Scientist: The target is a DUF6924 domain-containing protein from Adineta ricciae, possibly just one domain of it: MQQNNIFLIRTFWGKDTDEEFDCFQARLKSSSDNYYEFVQMGSKEQVNQLPPIEAYEWLKKNTFSEHLGELLVIFDETSSRDGSAVLLRIKPDKSDEHCQTIRSDPSRAWECNANLEICNMDWCEYVDWAGVSGGSLPFRPE

The starting design is a 69-residue minibinder: MPRERFENAEEKKAIMRRLRDRIRREFPGIDMDDVGGLLKPYYLRLESEDEADAAIEEALAAVRRRAER

A model of the two together, with the target as the first chain:
């Protein structure tokens, strides 16, 4: 089944961070070429301050498993300061990948999801790339 | 939503891995992350084993054009 959604959870609603979140969403959406829809899930009351794995577990309880893609995107406290996204790997049948995280510029999220979906890149390659890039996958110009 | 054309996802994944390996062999300096968006349309069109060779050659031609820019 081909999926067209990448879910987004905002886990940080600190004072005056709504503009940062709006900008983050714009960067996510501007790069996708309409292959994926980024779907925000969860209210502040439901997901604020959750660590990434707990955000994923909440998401799993609140959507059907067949709608989950390769990645969950998270806007967390660090996102509010530097604009980066958490990318959480969704791969329940591979315990050495599942729920691992890297950081990335939001502009790379859709292509990272696409490359994993089509088997063009392996997750370990993204982990290695983030590691040599100072902890975060870099900006992707259009 | 298009009908499933392969009997299972593993058949399509095997073809895509063959394409990936060929791209890495033929274009060893290419940034594979930048290729994903280029390959997604071929992935979407790949409906059966009978179409695989043509789709692979079209995808390789597209990668070659990207590499020559």
């Amino acid at each position: 089944m081909q999926q067209n959604n990448i879910f987004l959870i905002r886990t940080f609603w600190g004072k005056d961070t709504d503009e940062e979140f709006d900008c983050f969403q714009a960067r996510l959406k501007s790069s996708s070429d309409n292959y994926y829809e980024f779907v925000q899930m969860g209210s502040k009351e439901q997901v604020n301050q959750l660590p990434p794995i707990e955000a994923y577990e909440w998401l799993k309880k609140n959507t059907f498993s067949e709608h989950l893609g390769e990645l969950l995107v998270i806007f967390d406290e660090t996102s509010s300061r530097d604009g980066s996204a958490v990318l959480l790997r969704i791969k329940p049948d591979k315990s050495d990948e599942h729920c691992q995280t890297i950081r990335s510029d939001p502009s790379r999220a859709w292509e990272c999801n696409a490359n994993l979906e089509i088997c063009n890149m392996d997750w370990c390659e993204y982990v290695d790339w983030a590691g040599v890039s100072g902890g975060s996958l870099p900006f992707r110009p259009e | 939503m298009p009908r499933e054309r392969f009997e299972n996802a593993e058949e399509k994944k095997a073809i895509m891995r063959r394409l990936r390996d060929r791209i890495r062999r033929e274009f060893p300096g290419i940034d594979m992350d930048d290729v994903g968006g280029l390959l997604k349309p071929y992935y979407l069109r790949l409906e059966s084993e009978d179409e695989a060779d043509a789709a692979i050659e079209e995808a390789l031609a597209a990668v070659r054009r990207r590499a020559e820019r």

Where does it sit?

Colleague: Its first two helices cover a site running from the target's W110 to W129, with Y35 and Y36 alongside. The surface mixes greasy side chains such as I118 with acids such as E111 and E125. All structures and outcomes here are computed predictions, not lab measurements.

Scientist: Each candidate is compared with the parent sequence, the best so far, and every swap is in the binder. What do M16G and L44F do?

Colleague: The pair is predicted to be deleterious. M16 rests on the target's I118, and L44 on its Q2. Glycine removes one side chain while phenylalanine enlarges the other. With no reliable pose for the candidate, either could be responsible.

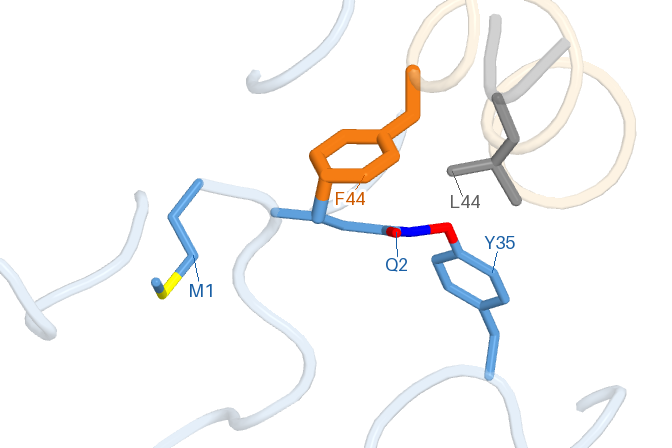
L44F near target M1, Q2 and Y35, with the old side chain gray, the new one orange and target residues blue. Throughout, dashed lines are the polar contacts of just the one model drawn; the text goes by what most predictions agree on, which may be fewer bonds.

Scientist: And K13R with G36L?

Colleague: That candidate is predicted to bind far more weakly, and its placement is uncertain. K13 lies against the target's C119, and arginine keeps its charge. G36 hydrogen-bonds through its backbone to target E111 and N115, so leucine may not fit, though the swaps aren't separated.

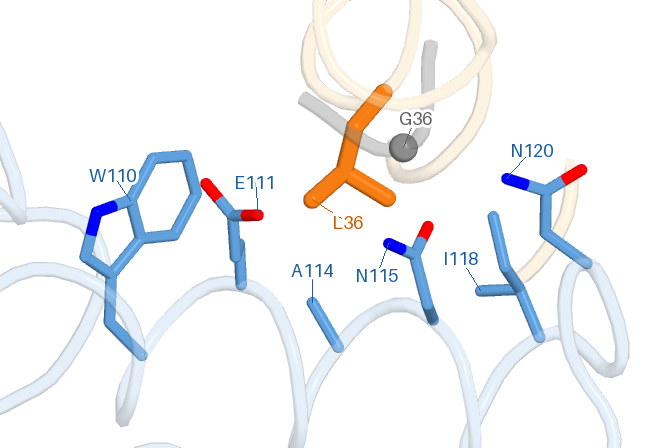
G36L among target W110, E111, A114, N115 and I118.

Scientist: What about E4D?

Colleague: It is predicted to be neutral. Neither acid at this loop position makes a lasting contact with the target. Elsewhere, binder Y43 picks up target E117, while binder K40 slips off target Y35.

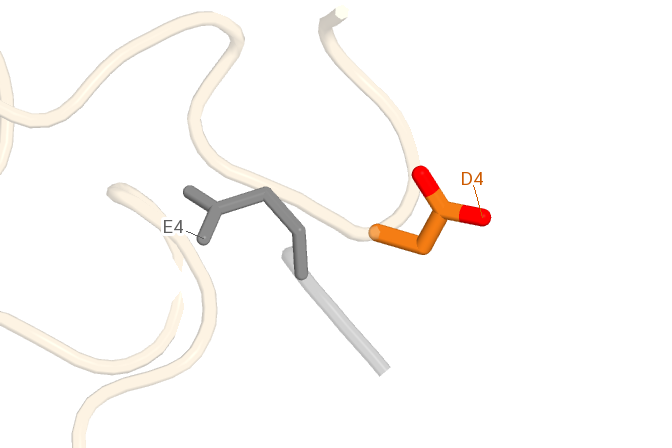
E4D, with the old binder overlaid on the new pose and no target residue near enough to draw.

Scientist: Y43L plus L44I?

Colleague: Weaker binding is predicted. In the parent sequence, these helix 2 neighbours touch the target's I118 and Q2, respectively. Losing the broad tyrosine ring could matter, as could isoleucine's different branching, but no dependable pose emerges to tell us.

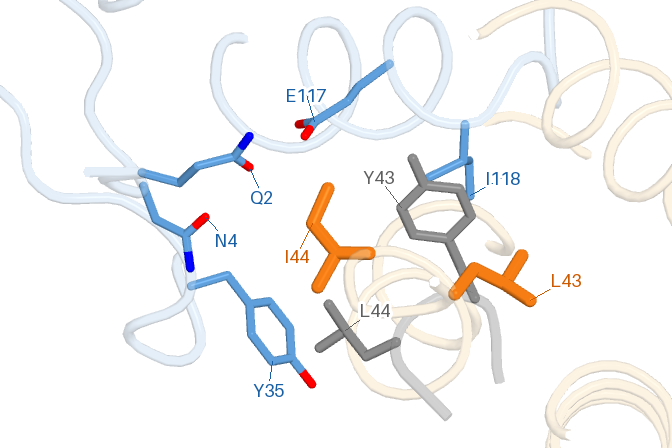
Y43L and L44I beside target Q2, Y35, E117 and I118.

Scientist: How do M32G and D33T fare?

Colleague: Together they are predicted to be neutral. Glycine keeps position 32's backbone hydrogen bond to target N120. Threonine gives up D33's salt bridge to target R108 and hydrogen bond to Y126, but removes a negative charge near E111 and nestles against M121 and W129. Gains and losses may cancel.

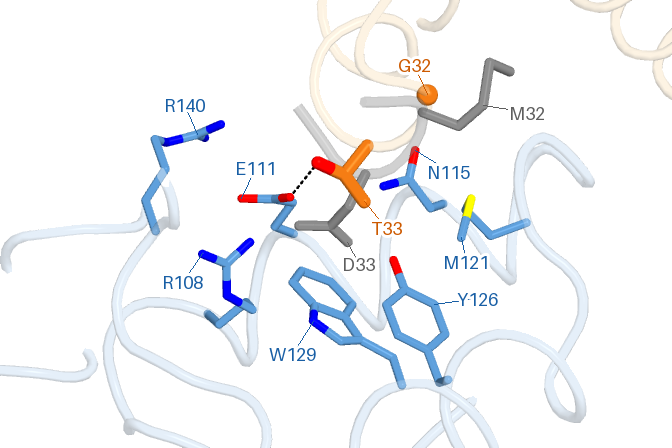
M32G and D33T near target R108, E111, N115, M121, Y126 and W129.

Scientist: L39G alone?

Colleague: It is predicted to be strongly deleterious, with no trustworthy pose. L39 sits on the target's I118 and N120. Glycine probably leaves a gap there and may also loosen helix 2.

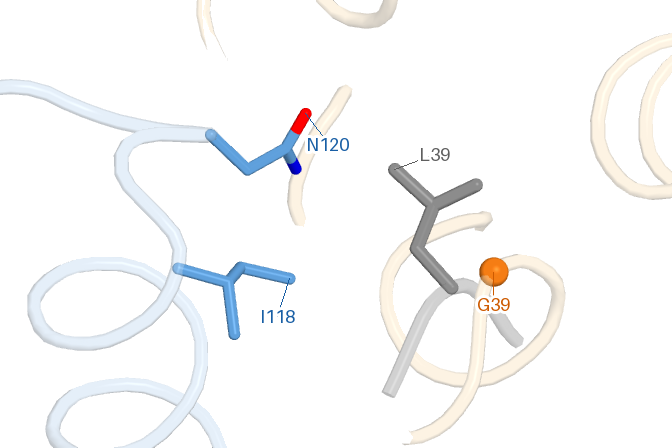
L39G, overlaid on the earlier design's pose, beside target I118 and N120.

Scientist: What happens with P41A and Y43F?

Colleague: This candidate is predicted to bind more weakly. P41 leans on target Y35, and Y43 on target I118. The swaps remove proline's ring and tyrosine's hydroxyl, but the pose is unresolved, and the old contacts don't show which matters.

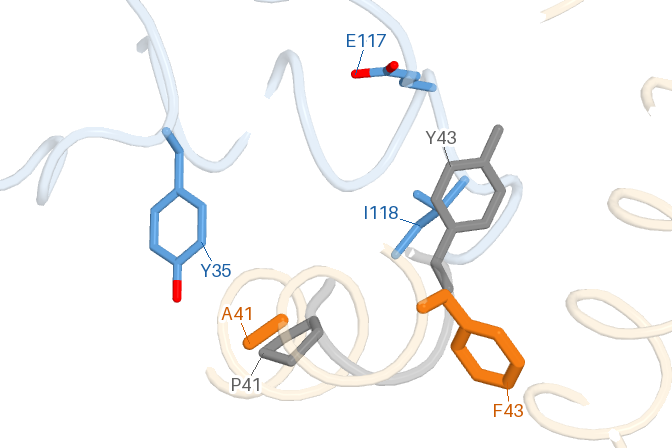
P41A and Y43F near target Y35, E117 and I118.

Scientist: And L39F?

Colleague: The swap is predicted to be deleterious, though the candidate can't be placed with confidence. Phenylalanine stays hydrophobic but is larger and flatter. Taken with the glycine result, this suggests the space by target I118 and N120 suits leucine's size and shape.

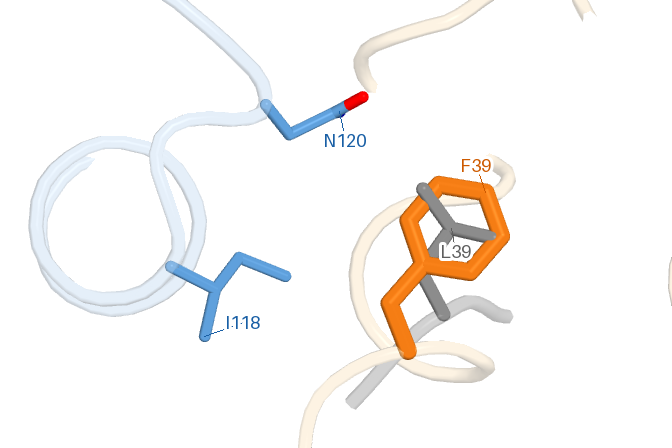
L39F next to target I118 and N120.

Scientist: R24Y together with M32N?

Colleague: Much weaker binding is predicted, without a settled pose. R24 forms a salt bridge with target E125 and a hydrogen bond to N120's backbone, and tyrosine lacks its charge. M32 bonds to N120 through its backbone, which asparagine could also do. That points toward R24Y, but only by inference.

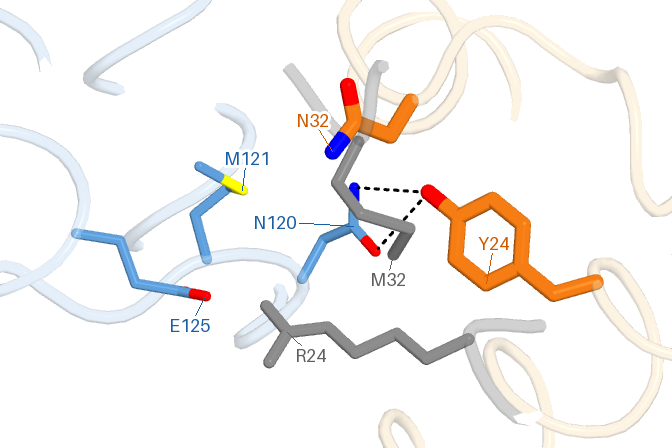
R24Y and M32N around target N120, M121 and E125.

Scientist: What does R20V do?

Colleague: It is predicted to be highly deleterious. R20 reaches from helix 1 across the target's N120 to pair with D122. No clear pose results, but short, uncharged valine can presumably supply neither the reach nor the salt bridge.

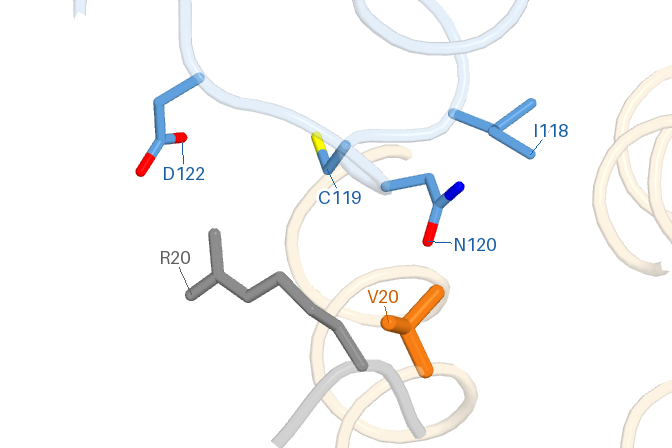
R20V facing target I118, C119, N120 and D122.

Scientist: M16I with L39K?

Colleague: The candidate is predicted to bind much more weakly, and its position is doubtful. Both original residues touch the target's I118. Putting lysine's charge against that greasy side chain is plausibly costly, although the branched isoleucine may contribute too.

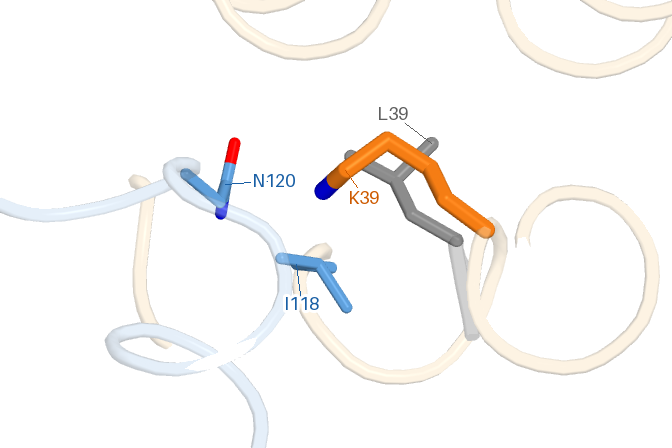
L39K, overlaid on the earlier design's pose, near target I118 and N120.

Scientist: How about D33S?

Colleague: It is predicted to be beneficial and joins the parent sequence. Serine loses the salt bridge to target R108, keeps the backbone bond to N115, and touches M121 and W129. Binder M32 now meets target M121 too. Relief of repulsion from target E111 may help. Threonine makes similar contacts with no gain, but comes with M32G.

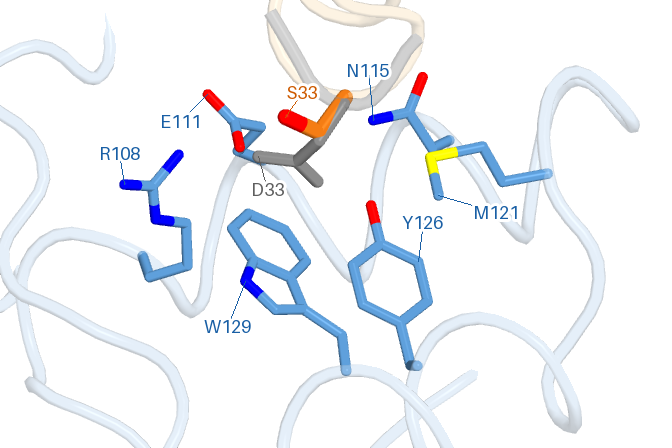
D33S among target R108, E111, N115, M121, Y126 and W129.

Scientist: And Y43N on that background?

Colleague: That one is predicted to bind more weakly. Tyrosine now spans target E117 and I118, whereas asparagine reaches only I118, and binder K40 loses its hydrogen bond to target Y36. The smaller side chain seems to cover too little, as leucine may. Size alone wouldn't account for the phenylalanine candidate.

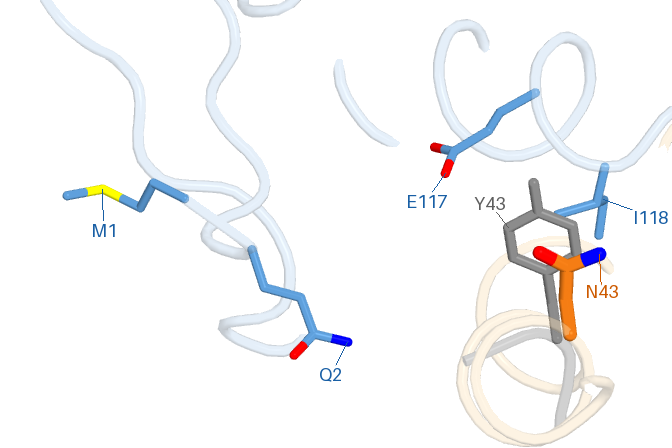
Y43N near target M1, Q2, E117 and I118.

Scientist: What about M16F and P41A?

Colleague: The pair is predicted to bind far more tightly, and both carry forward. F16 only grazes target I118 and C119, where methionine rested on I118. A41 keeps proline's contact with target Y35, and binder S33 gains a hydrogen bond to target Y126. The contacts hardly explain so large a gain. Alanine generally suits a helix better than proline, but neither swap appears alone.

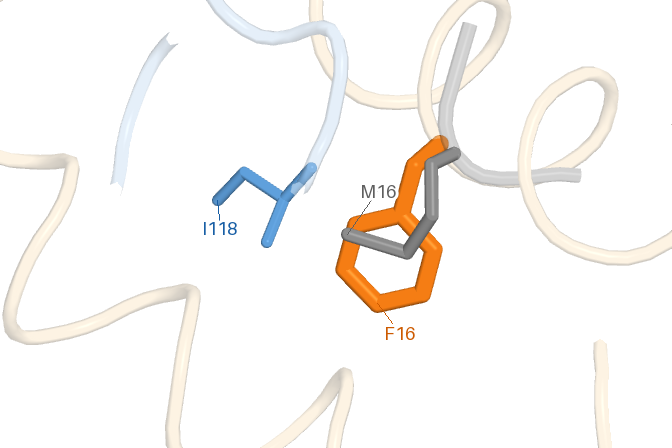
M16F beside target I118.

Scientist: E4S and S33H?

Colleague: They are predicted to be deleterious together. Position 4 stays clear of the target. Histidine lies against target M121, Y126 and W129 but lacks serine's hydrogen bonds to E111 and Y126, and binder M32 leaves target M121. Those losses are the likelier cause, though E4S isn't ruled out.

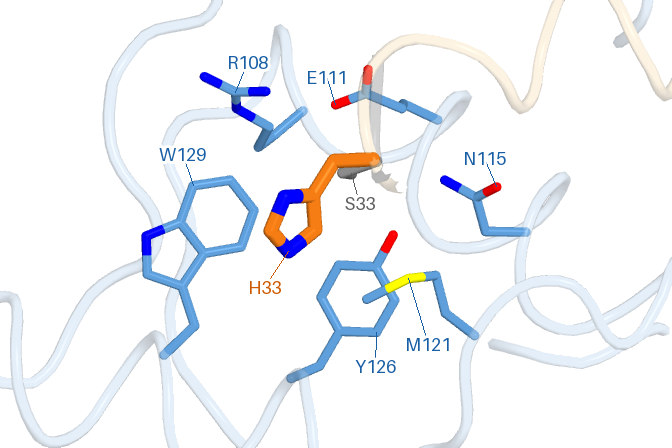
S33H amid target E111, N115, M121, Y126 and W129.

Scientist: S33Y with A41F?

Colleague: The predicted effect is neutral, so the parent sequence stands. Tyrosine also gives up serine's two side-chain hydrogen bonds, but it adds one to the target's E125 backbone while lying on M121, Y126 and W129, which may compensate. F41, despite its bulk, merely brushes target Y35.

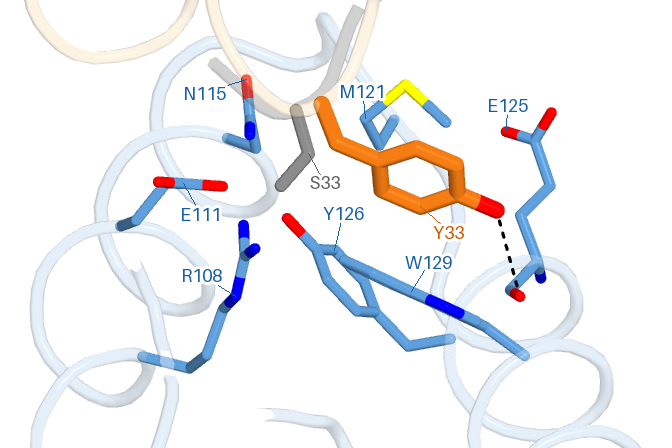
S33Y near target E111, M121, E125, Y126 and W129.

Scientist: What do G37A and L44I give?

Colleague: Tighter binding is predicted, and both enter the parent sequence. G37 scarcely reaches target W110, whereas alanine's methyl settles against it. I44 touches target Q2 as well as Y35, which leucine by now contacts. Binder S33 and K40 also gain packing, though binder L39 leaves target I118. The fit looks snugger, but the credit can't be divided.

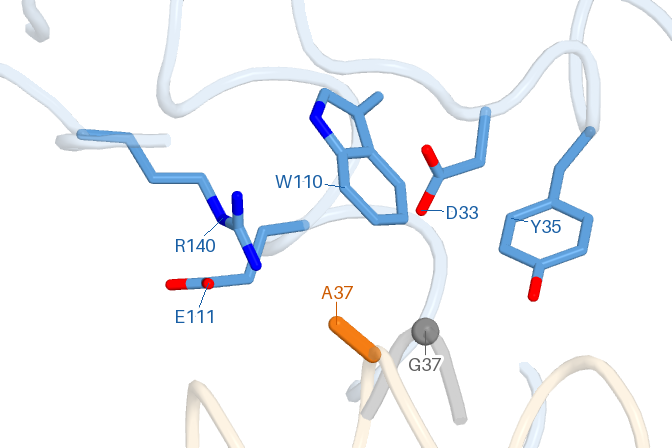
G37A beside the target's Y35, W110 and E111.

Scientist: And K40Y with A62I?

Colleague: The combination is predicted to be neutral and isn't kept. Tyrosine trades lysine's salt bridge with target E117 for hydrogen bonds to N4, Y36 and E117, plus wider packing that includes I118. Binder I44 loses target Q2, and position 62, in helix 3, stays off the interface. The new contacts may simply offset the lost ones.

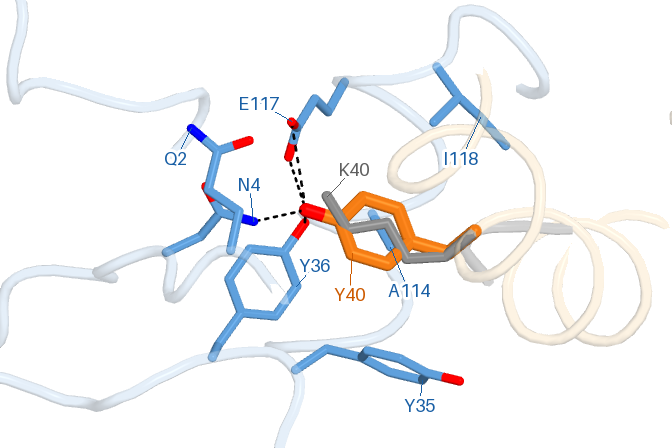
K40Y among target N4, Y35, Y36, A114, E117 and I118.

Scientist: Which design comes out best overall?

Colleague: The one with M16F, D33S, G37A, P41A and L44I, predicted to bind far more tightly than the start, with a confidently modelled interface: MPRERFENAEEKKAIFRRLRDRIRREFPGIDMSDVGALLKAYYIRLESEDEADAAIEEALAAVRRRAER

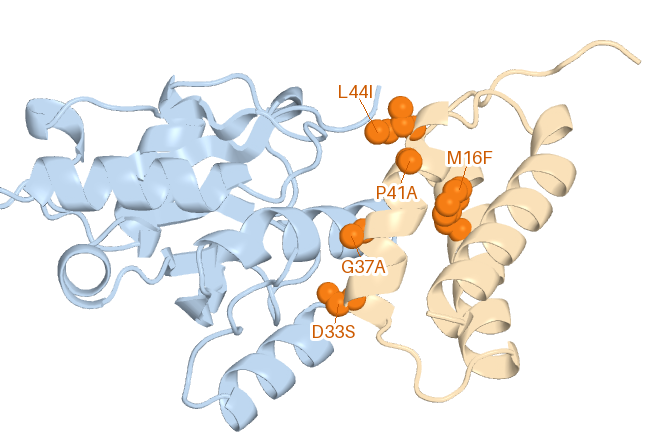
The final complex, with the target pale blue, the binder pale orange and side chains that differ from the start as orange spheres.

Scientist: So what does this target want from a binder?

Colleague: On helix 1, the predictions favor long, positive side chains: R20 over target N120, and R24 paired with target E125. On helix 2, they favor a small, uncharged hydrogen-bonder at 33, between target E111 and Y126, plus leucine at 39 and tyrosine at 43, near target I118. L39 seems to matter even without a steady final contact. K40 pairs with target E117, though tyrosine appears tolerated there.

They also favor two pairs: F16 with A41, and A37 with I44, which together put compact hydrophobic groups against target W110 and Y35. They argue against an acid at 33, valine at 20, shrinking 43 and resizing 39. Less certainly, since these swaps come paired, they disfavor bulk at 36, histidine at 33, a charge at 39 and losing the charge at 24.